# Tuning a minibinder against a Caulobacter putative ester cyclase

The target is a putative ester cyclase from Caulobacter. The site on its surface combines helices, strands and loops, with a mix of hydrophobic and charged side chains.

Target sequence: MGTMMTAADPAFAPSDEAVVRAFIDQAWNKGDYRHLPSQLAPVVTLHFHGKDIPLRVEDMIGFVERFRNAFADFNWQVDEAVSQGGTVAMRTTFSGTMTGSFDGHPPNGKQMRVSFQLFAHVRDGRIQELWEEYDVAGMRRQLGLEP

The starting design is a helical minibinder of 94 residues: GLEFAKNLAKAFGLDLDSPEAQKLYKVVEKAYEAAEDPDITDEEFRAMAREEADEYAEYALEDAKKRGDARFNAKNMAGALYVFIIMLYIEVKS

Predicted complex (target, then binder):
């Protein structure tokens, strides 16, 4: 009776870091939104510049599209990551060439490369909260959007 | 200002003189007025942003149905407009 146990191999849930990396790669870098309903809580709170912004999945798509529509070569590179206890912290880099409209400004072909810091709270394989900060003024200077 | 609203209408692929664009201009104008109110709270602004974006998307969906535009996605429109209004708020308050 050489039958293997009928129970499936132990479930290997992706690590919290892997959930965030998949979110960045699939939605942001590839425009593949099919996995967002399983990667995100029903409402994710984004903390940005002292504001708390509740986002449904379609709102998160709106944020991704804000960048992907403006920068056809948009890329979000994870430079370093650490995780513990449901918290993922990442040092990352945004880059792109402004080939489309961004925040009401017409395309101008200028390039941006900005440092972007992210903290995520992950629970049950889903992103619950995000803290995101980057040098908005510096990005605007690179893109020529300052008055 | 109105120039940002017109650029948003262009990004949405709207004829700038269309009823859809005129309604969008009113949404953006309302968002600016609310963002400039020193007494508005973040929660009050977010609630207004959610309501205006969802209402606009519902309006745009009814128009898309009349024109047979099967590719229109009301949820994506609502998300895009909500994000625009929120980013406008952050800029005004910064």
């Amino acid at each position: 009776m050489g039958t293997m146990m009928t129970a499936a191999d132990p479930a290997f849930a992706p690590s919290d870091e892997a959930v965030v990396r998949a979110f960045i790669d699939q939605a942001w870098n590839k425009g593949d939104y099919r996995h967002l309903p399983s990667q995100l809580a029903p409402v994710v709170t984004l903390h940005f510049h002292g504001k708390d912004i509740p986002l449904r999945v379609e709102d998160m798509i709106g944020f991704v599209e804000r960048f992907r529509n403006a920068f056809a070569d948009f890329n979000w590179q994870v430079d370093e990551a650490v995780s513990q206890g449901g918290t993922v912290a990442m040092r990352t880099t945004f880059s792109g060439t402004m080939t489309g409209s961004f925040d009401g400004h017409p395309p101008n072909g200028k390039q941006m490369r900005v440092s972007f810091q992210l903290f995520a709270h992950v629970r049950d394989g889903r992103i619950q909260e995000l803290w995101e900060e980057y040098d908005v003024a510096g990005m605007r200077r690179q893109l020529g959007l300052e008055p | 200002g109105l120039e940002f609203a017109k650029n948003l209408a262009k990004a949405f692929g709207l004829d700038l003189d269309s009823p859809e664009a005129q309604k969008l201009y009113k949404v953006v104008e309302k968002a600016y007025e609310a963002a400039e109110d020193p007494d508005i709270t973040d929660e009050e602004f977010r609630a207004m942003a959610r309501e205006e974006a969802d209402e606009y998307a519902e309006y745009a969906l009814e128009d898309a149905k009349k024109r047979g535009d099967a590719r229109f996605n009301a949820k994506n429109m609502a998300g895009a407009l909500y994000v625009f209004i929120i980013m406008l708020y952050i800029e005004v308050k910064s």

None of these binders has been made or tested, so all structures and outcomes are computed. Each variant is built on the best design so far and compared with it.

## D63I + N76R

Does D63I + N76R affect how the binder binds the target?

Prediction: It seems to, with a large improvement in modelled binding.

On binder helix 4, N76 only grazes target I61. The longer arginine lies against target Y33 and I61 and forms a salt bridge with E65. Binder position 63 makes no lasting target contact with either side chain, so the visible gain is at 76, though the pair shares the credit. Both edits carry forward.

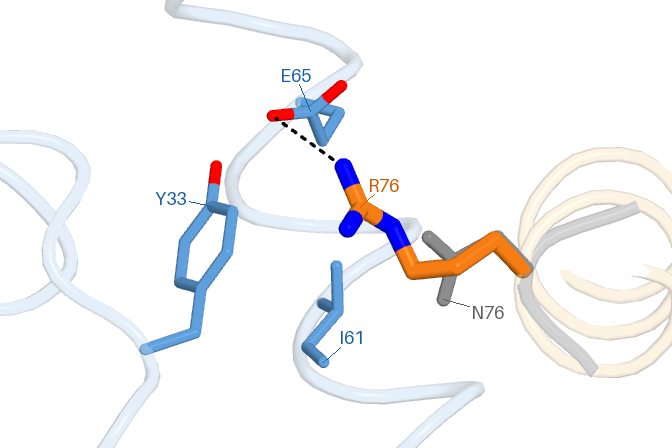
N76R, with the old side chain in gray, the new one in orange and target Y33, I61 and E65 in blue. Throughout, dashed lines are the polar contacts of just the one model drawn; the text goes by what most predictions agree on, which may be fewer bonds.

## V83L + I86N

Does V83L + I86N make the complex less stable?

Prediction: Yes, it is expected to be far less stable.

Binder V83, on helix 4, nestles against target D59, G62 and F63, while leucine keeps only F63. Binder N86 still meets target I53, but offers a polar amide to a hydrophobic side chain. Poor shape and mismatched polarity could both contribute. Neither edit is kept.

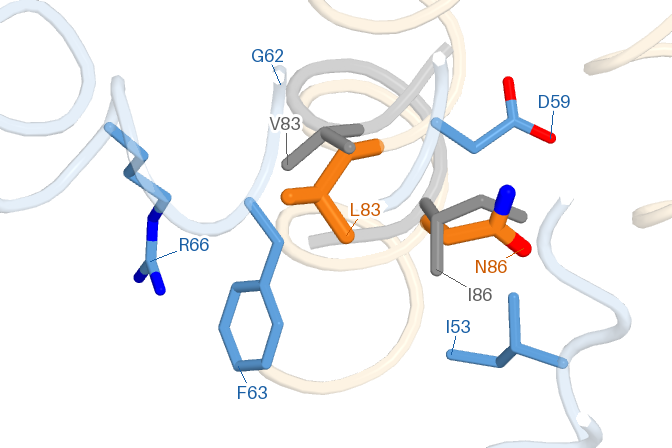
V83L + I86N beside target I53, D59, G62 and F63.

## A11T

Would swapping in A11T be an upgrade for binding?

Prediction: Yes, a computed upgrade.

On binder helix 1, A11 has no consistent target partner. Threonine adds a hydroxyl and a methyl group and just brushes S101 in a target loop. So light a touch does not fully explain the gain. The edit carries forward.

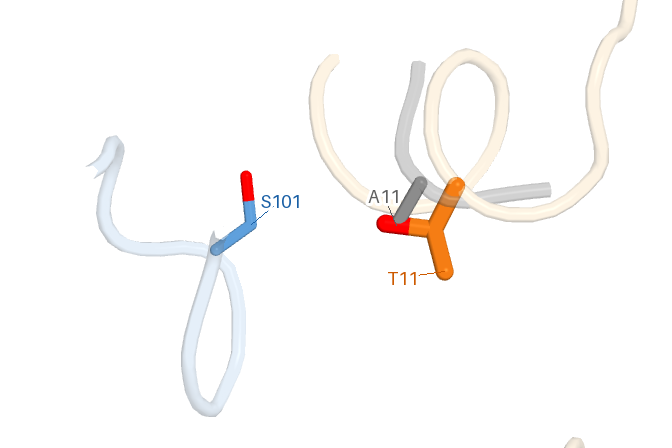
A11T near target S101.

## R50S

Does R50S change how well the binder holds the target?

Prediction: It appears to, and predicted binding weakens sharply.

R50 extends from binder helix 3 to form a salt bridge with target D59, and rests against target R56 despite their like charges. The short serine loses both contacts, which suggests that they outweigh any repulsion. R50 stays.

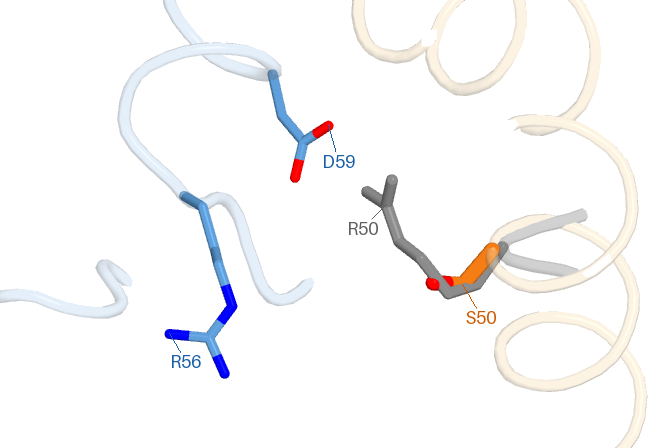
R50S with target R56 and D59.

## G79H

Does G79H destabilize the association?

Prediction: Yes, the modelled association is much less stable.

G79, on binder helix 4, skims target E58, D59 and G62. Histidine presses against E58, while binder R76 loses target I61, binder V83 loses target D59, and binder Y82 loses its hydrogen bond to the target P54 backbone. The ring probably needs more room than the facing helices allow. The edit is dropped.

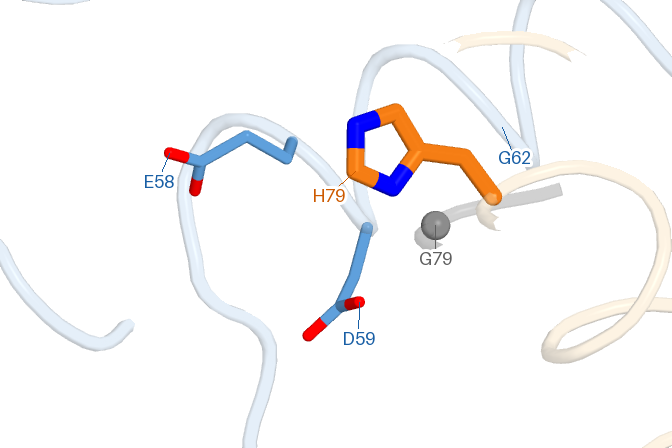
G79H opposite target E58, D59 and G62.

## D54S + E91Y

Suppose the binder carries D54S + E91Y. Is that an upgrade?

Prediction: No, a downgrade in expected binding.

Binder D54, on helix 3, pairs with target R56, and binder E91, on helix 4, pairs with target R140. Serine loses contact, while tyrosine leans on target R140 and P147 without supplying a charge. Losing either salt bridge could explain the decline. Both edits are set aside.

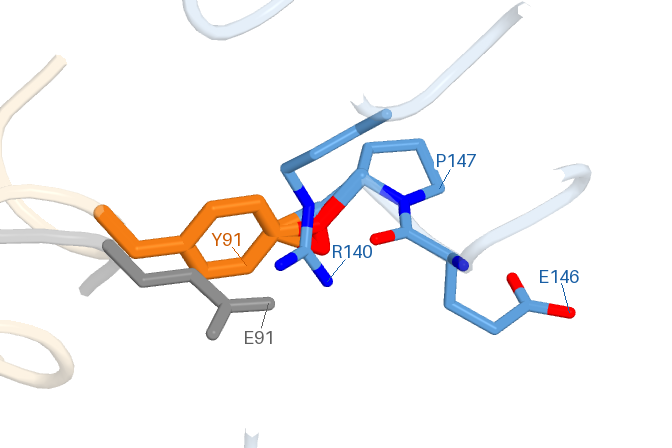
E91Y near target R140, E146 and P147.

## F4R + R46I

Does F4R + R46I make a difference to binding?

Prediction: It seems to, as computed binding improves.

On binder helix 1, R4 keeps phenylalanine's contacts with target G104 and H105 and adds hydrogen bonds to H105 and the D103 backbone. On helix 3, I46 gives up arginine's hydrogen bond to the target D52 backbone, but keeps target P54 and gains I53.

A hydrogen bond donor plausibly suits the loop, and a hydrophobic side chain the strand, though their effects cannot be separated. Both edits carry forward.

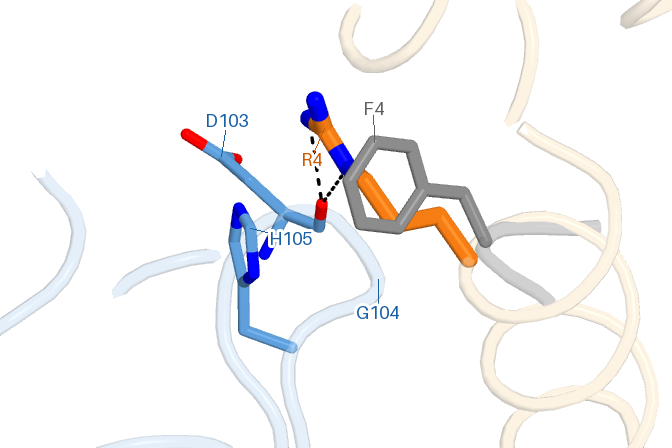
F4R alongside target D103, G104 and H105.

## M87E

Does M87E loosen the complex?

Prediction: No, predicted stability is about the same.

On binder helix 4, M87 sits against target F48, F63 and R66. Glutamate loses F48, keeps the others and adds a salt bridge to R66. Binder R4 and N7 also shed some contacts with the target loop. Gains and losses may cancel, and M87 stays.

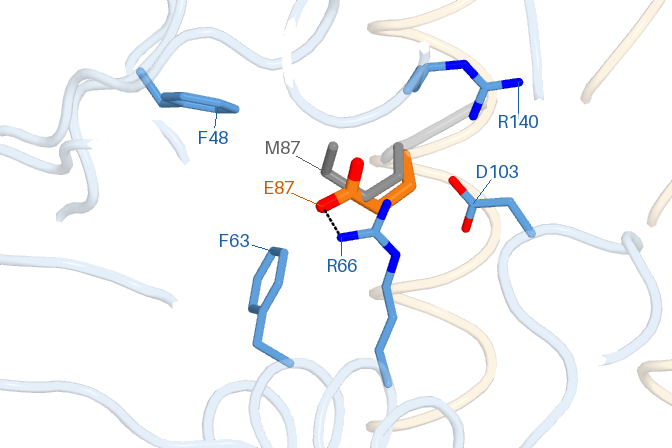
M87E among target F48, F63 and R66.

## I86W + M87W

Would I86W + M87W be a step up for binding?

Prediction: No, it is modelled as a step down.

Both helix 4 tryptophans keep their predecessors' partners, and W86 adds target K51. However, binder I46 loses target I53, binder I90 loses target K51, and binder E91 comes near the like-charged target D103. The big rings may disturb the surrounding fit. Neither is kept.

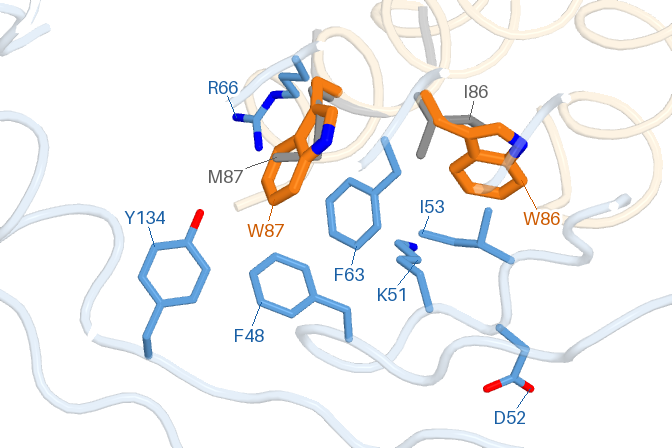
I86W + M87W with target F48, K51, I53, F63 and R66.

## G79H in a new background

With F4R + R46I now in place, does G79H affect binding?

Prediction: It seems to, and computed binding again weakens greatly.

Where glycine lightly touches the target helix, histidine meets target E58 and this time hydrogen bonds to D59. Yet binder R76 loses target Y33 and I61, and binder V83 loses target D59. Crowding remains the likely cause, and G79 stays.

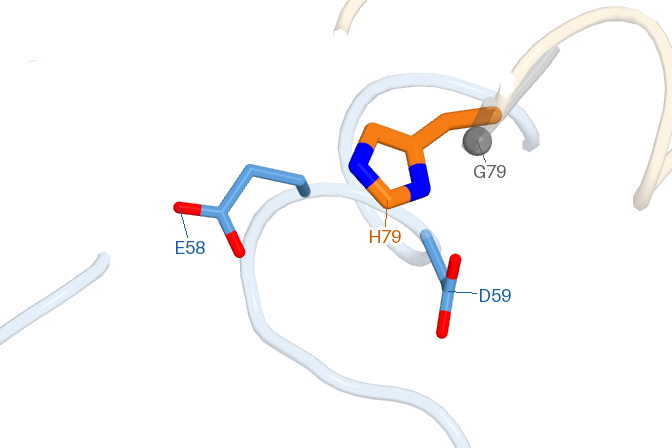
G79H beside target E58 and D59.

## D54N + A78L

Does D54N + A78L make the association less stable?

Prediction: Yes, its expected stability falls.

Asparagine resembles aspartate without the charge, and at binder position 54 the salt bridge to target R56 fades to a glancing touch. On helix 4, A78L trades a faint contact with target R56 for faint ones with E58 and D59. The missing charge is a plausible cause, though leucine may contribute. Both edits are dropped.

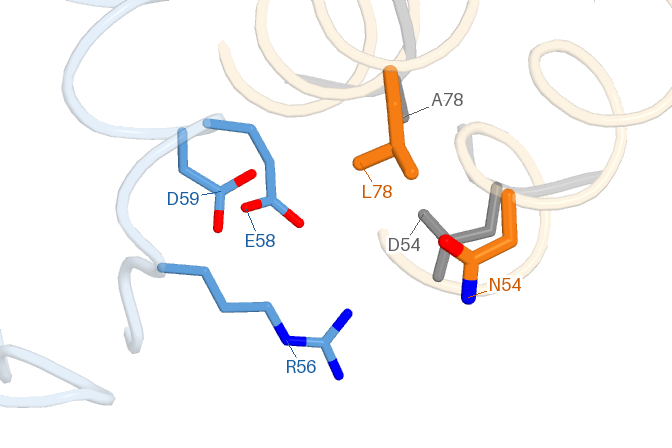
D54N + A78L near target R56, E58 and D59.

## D54E + I90V

Suppose D54E + I90V goes in. Is that an upgrade?

Prediction: No, more of a wash for predicted binding.

Binder E54 preserves the salt bridge with target R56. On helix 4, the smaller V90 reaches target F48, H49 and K51, just as isoleucine does. Both changes appear conservative enough to be tolerated, but neither is adopted.

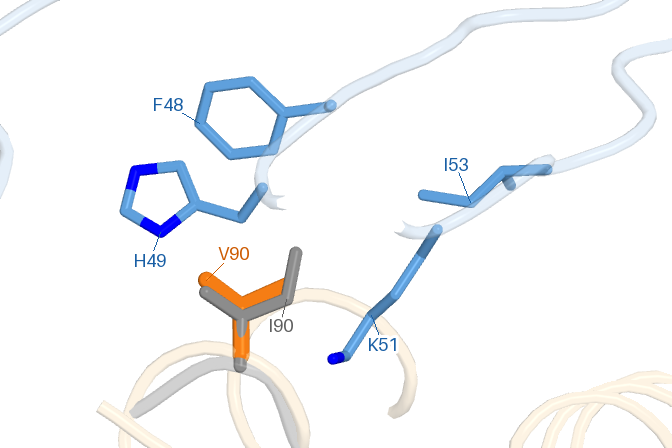
I90V with target F48, H49, K51 and I53.

## G79N + V83L

Does G79N + V83L alter the binder's grip?

Prediction: It appears to, with far weaker modelled binding.

Unlike glycine, binder N79 presses on target E58 and D59 and hydrogen bonds to R56 and the E58 backbone. Binder L83 keeps target G62 and F63 but loses D59. Meanwhile, binder R50 loses its packing against target R56, binder D54 its salt bridge, and binder I46 its contact with target I53. Extra bulk on helix 4 may be unseating helix 3. Neither edit is kept.

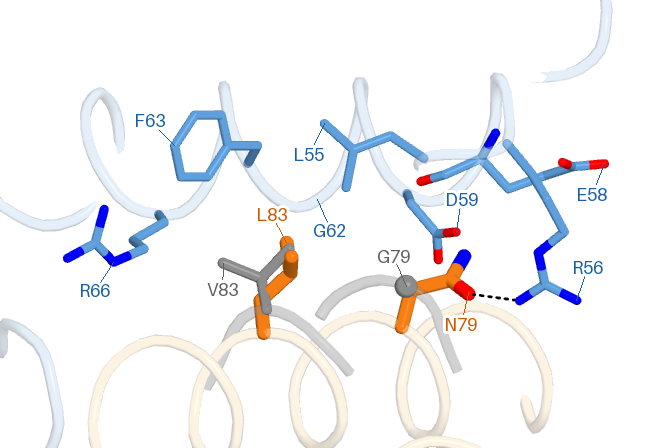
G79N + V83L facing target R56, E58, D59, G62 and F63.

## D54L + Y82L

Does D54L + Y82L destabilize the complex?

Prediction: Yes, computed stability drops steeply.

Leucine at binder position 54 loses the salt bridge to target R56. On helix 4, Y82 lies against target I53 and D59 and hydrogen bonds to the P54 backbone. Leucine, with no ring or hydroxyl, retains only D59. Losses at both positions probably matter, and the edits are discarded.

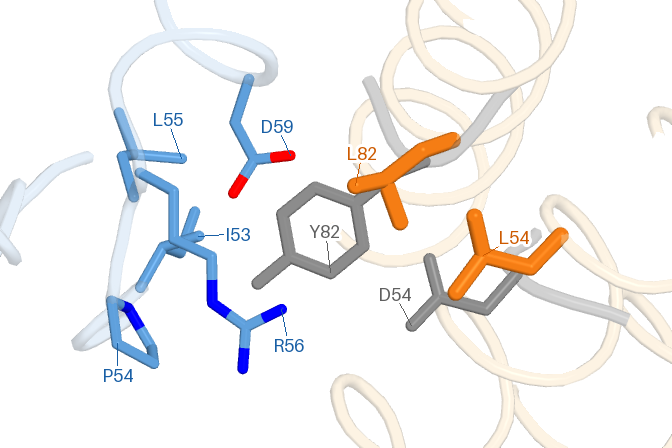
D54L + Y82L with target I53, P54, R56 and D59.

## P19E + D54E

Would P19E + D54E be an upgrade?

Prediction: No, expected binding is about level.

Position 19, on binder helix 2, makes no lasting target contact as proline or glutamate. Binder E54 again keeps aspartate's salt bridge with target R56, suggesting that charge matters more than length here. The best design so far is unchanged.

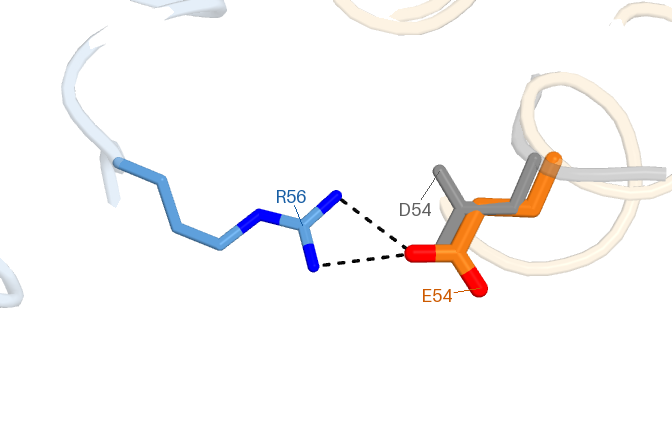
D54E beside target R56.

## The overall best design

The best design carries F4R + A11T + R46I + D63I + N76R. It is predicted to bind far better than the start, and its interface is modelled with confidence.

Final sequence: GLERAKNLAKTFGLDLDSPEAQKLYKVVEKAYEAAEDPDITDEEFIAMAREEADEYAEYALEIAKKRGDARFNAKRMAGALYVFIIMLYIEVKS

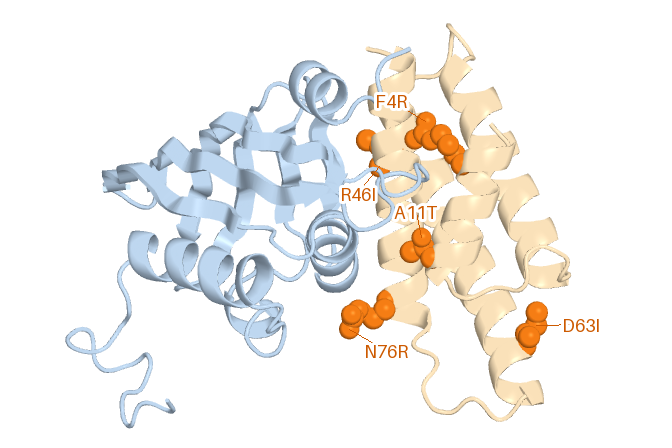
The final complex, with the target in pale blue, the binder in pale orange and side chains that differ from the start as orange spheres.

## What this target wants from a binder

The predictions favor a close fit along binder helix 4. That means glycine at 79, tyrosine at 82 to reach the target P54 backbone, and modest hydrophobic side chains at 83, 86 and 90 against target F63, I53 and F48. Binder position 87 accepts methionine or glutamate.

Around that core, they favor complementary charges: binder R50 for target D59, either acid at binder 54 for target R56, and binder R76 for target E65. They also favor binder T11 and R4 by the target loop and binder I46 on the strand, although the support for R4, I46 and R76 comes from paired edits.

The clearest things to avoid are histidine at binder position 79 and serine at 50. Paired edits also caution against asparagine at 79 or 86, leucine at 82 or 83, tryptophans at both 86 and 87, and an uncharged residue at 54. Judge any new contact together with the neighboring ones it displaces.